Scientist: The target is an archaeal 3-isopropylmalate dehydratase small subunit: MISGKVWKYGDHVNTDLIIPGRYLDNYDPKHLAAHAMEDLDPLFAKGVQMGDIILAGRNFGCGSSREQAPIALRSAGVSAVIAGSVARIFFRNAINVGLPVIICPEAGRILNNGDIAELDLGTGTLRNQCRGGEVHFAPLPSFLMDVLGSGGLVPYMRRRLDPSSR

The starting binder, a 71-residue minibinder, is: QEEFTPKELAKIFKMFGNIDTFKKFLKLMRGKNKKAIKEVIEIITELQDYVNKQQNIDDDDDDDEEEEEEQ

Modelled complex:
Amino acid sequence: MISGKVWKYGDHVNTDLIIPGRYLDNYDPKHLAAHAMEDLDPLFAKGVQMGDIILAGRNFGCGSSREQAPIALRSAGVSAVIAGSVARIFFRNAINVGLPVIICPEAGRILNNGDIAELDLGTGTLRNQCRGGEVHFAPLPSFLMDVLGSGGLVPYMRRRLDPSSR
Amino acid sequence: QEEFTPKELAKIFKMFGNIDTFKKFLKLMRGKNKKAIKEVIEIITELQDYVNKQQNIDDDDDDDEEEEEEQ
């Protein structure tokens, strides 16, 4: 169960809007987090709290392939991204770094900016805690939840390949 | 010692989508045996199948990224 405040944005939030290219030279996760969403919403990095949720429209994460984009969001405390559609590159990079990304076109119908959302990945349930309303998305399979819970694909593989014989 | 085939490496690189994560993967697999290689291929295949089955993922978006670095 994920629960947090919604930061609601529109369509075509590209990777430069998620983390501007000028910040990519410093790979420190705290540095990336401090500048997350800066060119789209200058209030995000200062206002985001652990557990908060991004809600976006179509084509979230389009643009250049950069692992730093989902890292910046995860390091800022974002627990999940919910979008109407997602660029394949961003979806893969988010999985790789352990950031849940949920495709739910109906989410914007029940959630406004600042609402508290409740998100159950295993049942595929999204609820507005503040004002009520519930929509559904494709539940995440248990293996993907294991990848996300390990912190990403490489940590997951490391755990799977660590034989109990050692 | 068993190694990934070039086709398998291409499949794995496509899932990671960037060189830095791929390098971390290569370090993880250093010295691993045939069983470990097989398990990794299964994991990557399952993830790629999942990604391919998701609705509203834009297949045409930026797999072939173009950098217009300067004018």

Where do they meet?

Colleague: Mainly along target helices bearing Arg88 to Asn96 and Phe143 to Leu161. All structures and outcomes here are unverified model predictions. Mutations are in the binder, and the partners named are the target's.

Scientist: Round one changes loop glycine 17 to alanine; its backbone hydrogen-bonds to Ser65. Would you expect a less stable complex?

Colleague: Yes, likely. The bond survives but the pose shifts, perhaps because the loop needs glycine's flexibility.

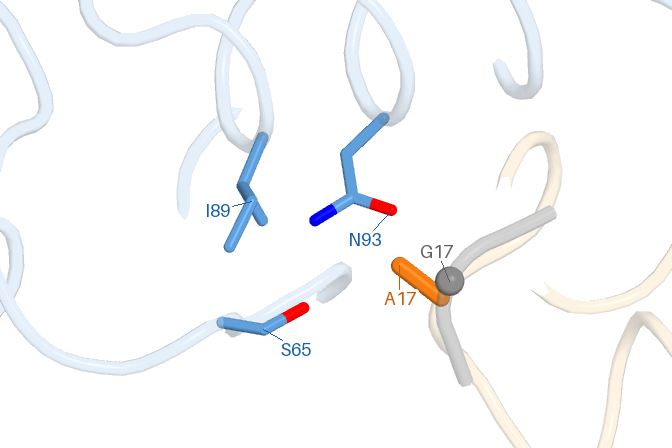
Glycine 17 to alanine near Ser65, with old side chains gray, new ones orange and target residues blue. Dashes in these pictures mark polar contacts in a single prediction; the text follows the consensus of the predictions, so the two can differ.

Scientist: Next, isoleucine 19 to lysine, methionine 29 to leucine and glutamate 46 to lysine. Ile19 has no steady partner, Met29 touches Leu161, and Glu46 touches Phe143. Does this undermine the working design?

Colleague: Yes, predictably speaking, it ranks lower. Lys46 keeps Phe143, but Leu29 only grazes Leu161, possibly for lack of reach.

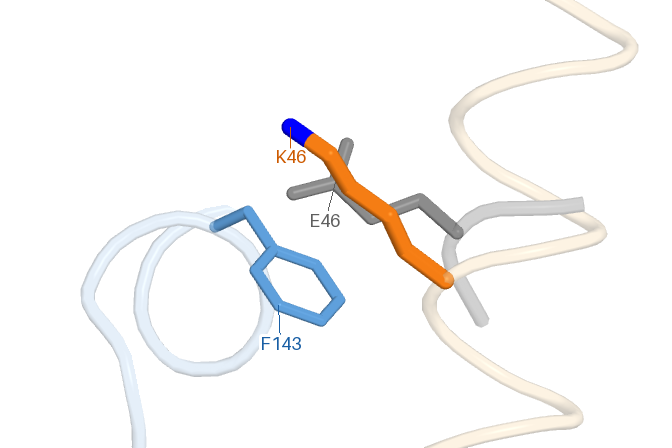
Glutamate 46 to lysine beside Phe143.

Scientist: Consider threonine 45 to arginine, in helix 3, with no steady partner. Does it raise, lower or preserve binding?

Colleague: It raises predicted binding and joins the working design. Arg45 has no partner either, so the effect seems indirect: the pose shifts, bringing binder Thr21, Lys24 and Lys32 onto Leu153, Val154 and Leu161 respectively.

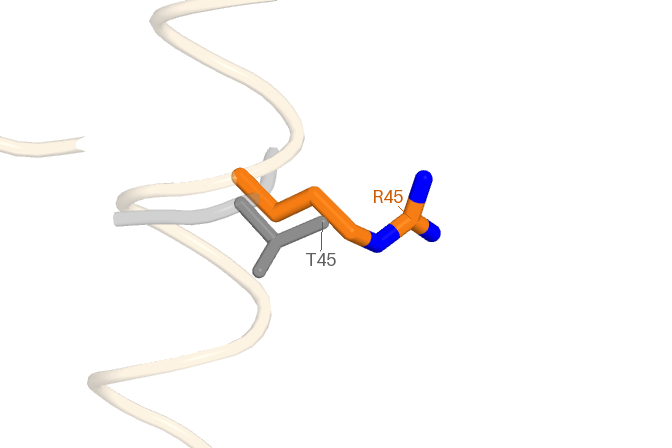
Threonine 45 to arginine, with no target residue close enough to draw.

Scientist: Assume asparagine 18 to alanine, isoleucine 43 to threonine and glutamine 55 to leucine. Asn18 hydrogen-bonds to Asn93, Ile43 touches Phe143 and Tyr156, and Gln55 bonds to Val86's backbone. Does binding drop?

Colleague: It's predicted to stay about level, so nothing carries forward. Thr43 bonds to Tyr156 and Leu55 rests on Arg88 and Phe91, perhaps offsetting the lost bonds.

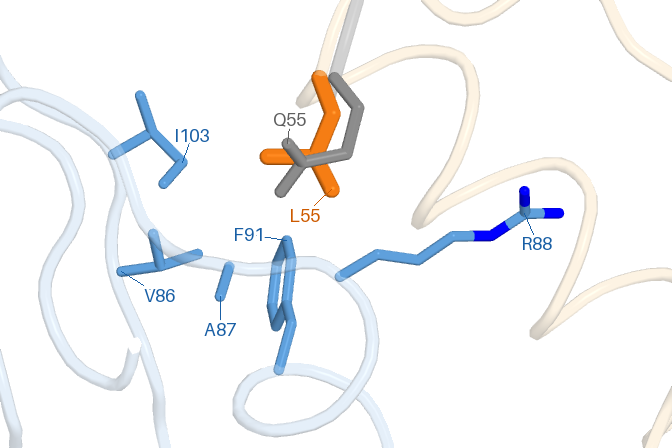
Glutamine 55 to leucine near Val86, Arg88 and Phe91.

Scientist: In helix 3, take leucine 47 to arginine, valine 51 to alanine and glutamine 55 to glutamate. Leu47 touches Ile95 and Phe143, Val51 touches Phe91 and Arg92, and Gln55 bonds to Val86. Gain or loss?

Colleague: Seemingly a large loss. Arg47 bonds to Asn96 but brings positive charge into a greasy patch beside Arg92, which probably costs. Ala51 also loses Arg92, and Glu55 disengages.

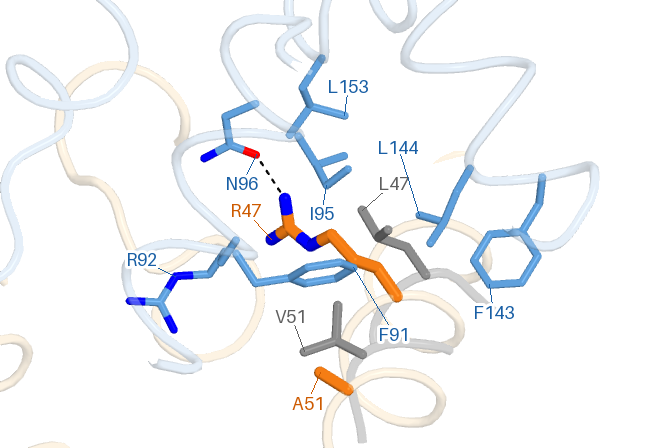
Leucine 47 to arginine and valine 51 to alanine near Phe91, Arg92 and Ile95.

Scientist: Would phenylalanine 25 to methionine, where helix 2 lies against Met157, destabilise the complex?

Colleague: Yes, likely by a lot. Met25 reaches Val154 and Met157, but binder Phe16 loses Met157. The rigid ring may organise this hydrophobic cluster.

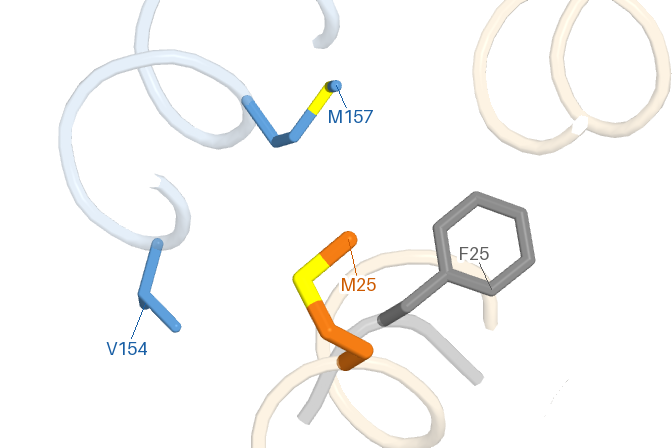
Phenylalanine 25 to methionine by Val154 and Met157.

Scientist: Does aspartate 58 to serine, at a loop position with no steady partner, set the working design back?

Colleague: No, it keeps pace in the predictions and isn't adopted. Ser58 meets Ser85, apparently adding little.

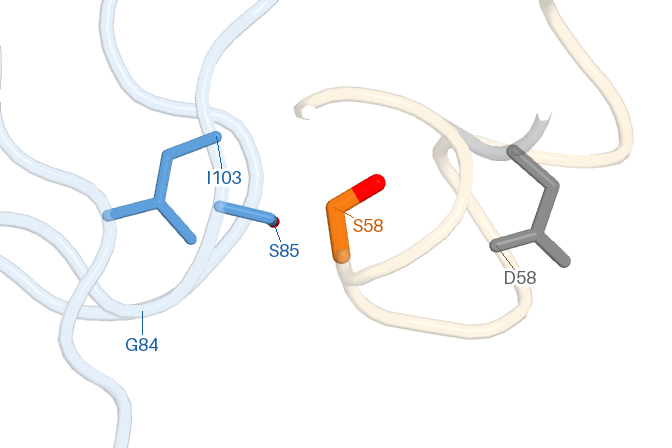
Aspartate 58 to serine near Ser85, with the old binder overlaid on the new pose.

Scientist: Consider isoleucine 19 to lysine alone, in helix 2, still without a partner. What happens to binding?

Colleague: Predicted binding falls. Lys19 finds no partner, but the pose shifts and round three's new contacts go. Isoleucine may support the binder's own fold.

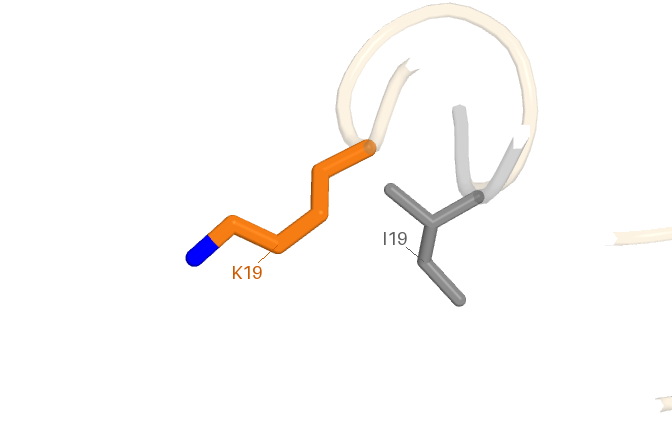
Isoleucine 19 to lysine, with no target residue within drawing range.

Scientist: Suppose glutamine 48 to histidine, where helix 3 brushes Arg92. Is binding predicted to drop?

Colleague: No, it stays about level, and Gln48 remains. Histidine also just brushes Arg92, so probably neither contributes much.

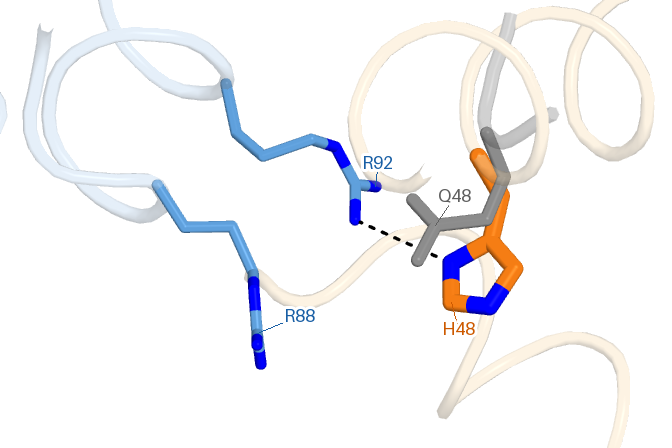
Glutamine 48 to histidine near Arg88 and Arg92.

Scientist: Is lysine 32 to phenylalanine, in the loop touching Leu161, a gain or a loss?

Colleague: A large predicted loss. Phe32 still touches Leu161, so that contact doesn't explain it. Lysine may better suit an edge near acidic Asp162.

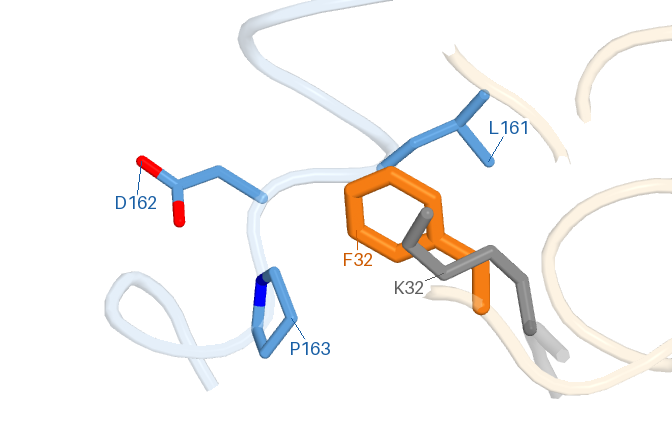
Lysine 32 to phenylalanine by Leu161 and Asp162.

Scientist: Now asparagine 18 to serine, valine 40 to alanine and glutamate 46 to lysine. Asn18 bonds to Asn93, Val40 touches Met157 and Leu161, and Glu46 touches Phe143. Would you expect destabilisation?

Colleague: Yes, that's likely. Ser18 bonds to Glu67 instead, Lys46 keeps Phe143, and Ala40 loses Leu161. Thinner packing may contribute.

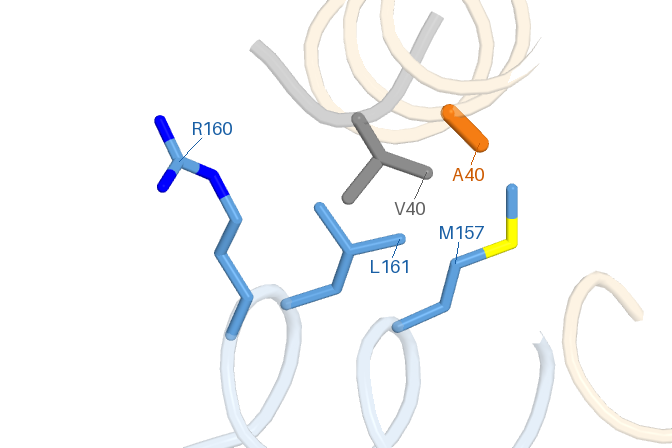
Valine 40 to alanine near Met157 and Leu161.

Scientist: Try phenylalanine 16 to tyrosine, tyrosine 50 to tryptophan and isoleucine 57 to aspartate. Phe16 touches Leu153 and Met157; Tyr50 touches Phe91, Pro141 and Leu144; Ile57 has no steady partner. Does this undermine the working design?

Colleague: Yes, severely in the model, which finds no reliable placement. A buried hydroxyl or oversized ring could be responsible, but the mutations can't be separated.

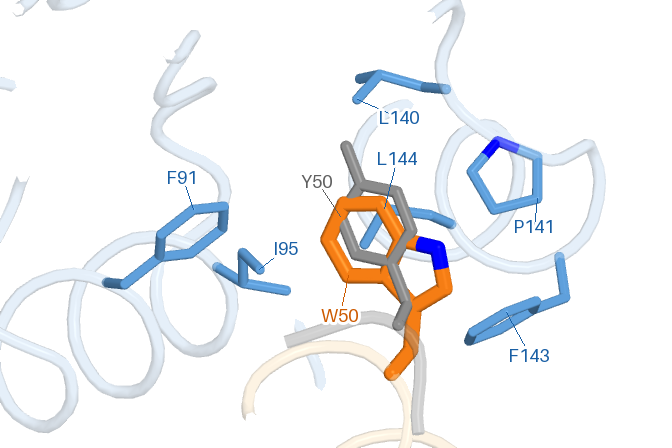
Tyrosine 50 to tryptophan near Phe91, Pro141 and Leu144.

Scientist: Consider leucine 28 to alanine, isoleucine 37 to leucine and glutamate 39 to leucine. Leu28 touches Met157 and Arg158, Ile37 grazes Leu161, and Glu39 forms a salt bridge with Arg160. Does binding rise, fall or hold?

Colleague: Predicted binding falls sharply. Ala28 hardly reaches the target and Leu37 disengages. Leu39 meets Met157, Arg160 and Leu161, probably too little to replace the lost packing and charge pair.

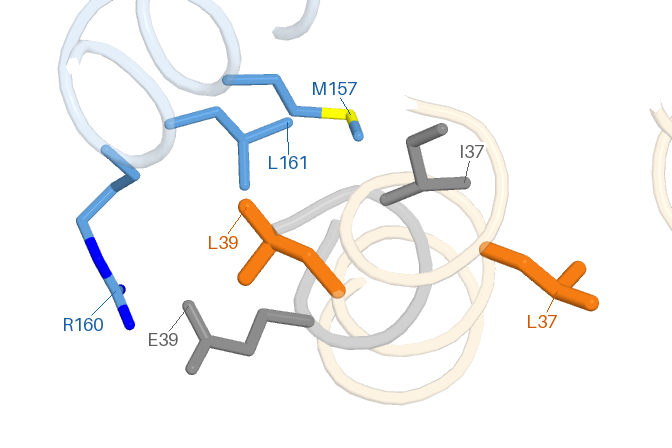
Glutamate 39 to leucine and isoleucine 37 to leucine near Arg160 and Leu161, with the old binder overlaid on the new pose.

Scientist: Assume glutamine 48 to aspartate, tyrosine 50 to leucine and glutamine 54 to leucine. Gln48 brushes Arg92, while Tyr50 and Gln54 both touch Phe91. Is a drop predicted?

Colleague: Yes. Asp48 gains a salt bridge with Arg92 and Leu54 keeps Phe91, but Leu50 loses it. The missing aromatic contact may outweigh the new charge pair.

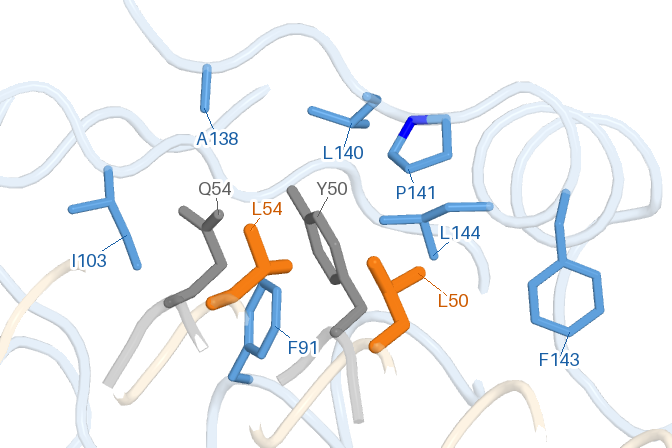
Tyrosine 50 to leucine and glutamine 54 to leucine near Phe91, Pro141 and Leu144.

Scientist: Take threonine 21 to valine, isoleucine 44 to valine and glutamate 46 to glutamine. Thr21 and Ile44 touch Leu153, and Glu46 touches Phe143. Gain or loss?

Colleague: A predicted gain, and all three join the working design. Val44 and Gln46 keep those partners, Val21 adds Asn96 and Val154, and binder Leu47 reaches Leu153. A methyl replacing threonine's hydroxyl plausibly suits this hydrophobic patch, though the credit can't be assigned.

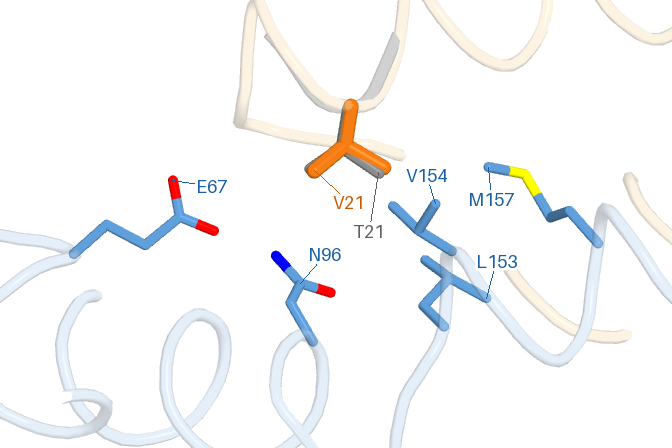
Threonine 21 to valine near Asn96, Leu153 and Val154.

Scientist: Then phenylalanine 25 to methionine, lysine 32 to histidine and glutamine 55 to leucine. Phe25 touches Met157 and Leu161, Lys32 touches Leu161 and Asp162, and Gln55 bonds to Val86. Would the complex be destabilised?

Colleague: Yes, likely greatly. Met25 loses Leu161, His32 loses Asp162, and Leu55 trades its bond for packing on Arg88 and Phe91. Met25 is suspect, having fared badly alone.

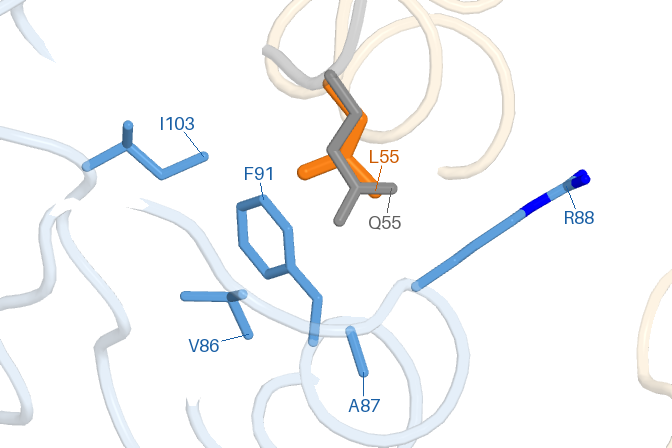
Glutamine 55 to leucine beside Val86, Arg88 and Phe91.

Scientist: Which design is best overall?

Colleague: The one carrying Val21, Val44, Arg45 and Gln46, predicted far better than the start, with a confident interface: QEEFTPKELAKIFKMFGNIDVFKKFLKLMRGKNKKAIKEVIEIVRQLQDYVNKQQNIDDDDDDDEEEEEEQ

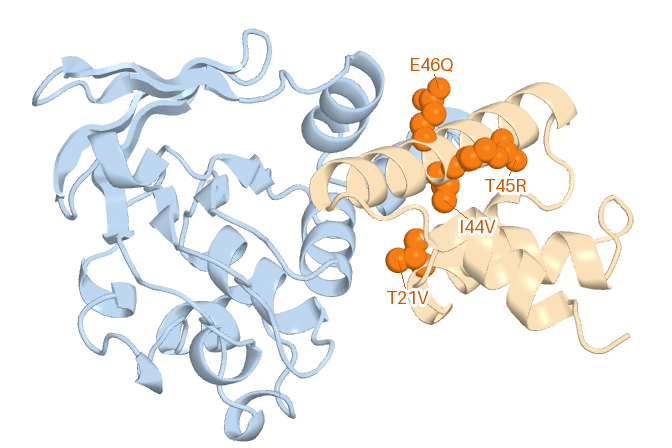
The final complex, target pale blue and binder pale orange, with changed side chains as orange spheres.

Scientist: So what does this target want?

Colleague: The predictions favor hydrophobic cover for its Leu153, Val154, Met157 and Leu161, from binder Phe16, Val21, Phe25, Leu28, Val40 and Val44. Its Phe91, Ile95 and Phe143 patch suits binder Leu47, Val51 and aromatic Tyr50. At the edges, they favor binder Lys32 near Asp162 and Glu39 against Arg160, and away from direct packing, Gly17, Ile19 and Arg45.

They disfavor replacing the ring at binder position 25 with methionine or putting one at 32. Less certainly, since those mutations come in groups, avoid positive charge at 47 and smaller side chains at 28, 40 and 50.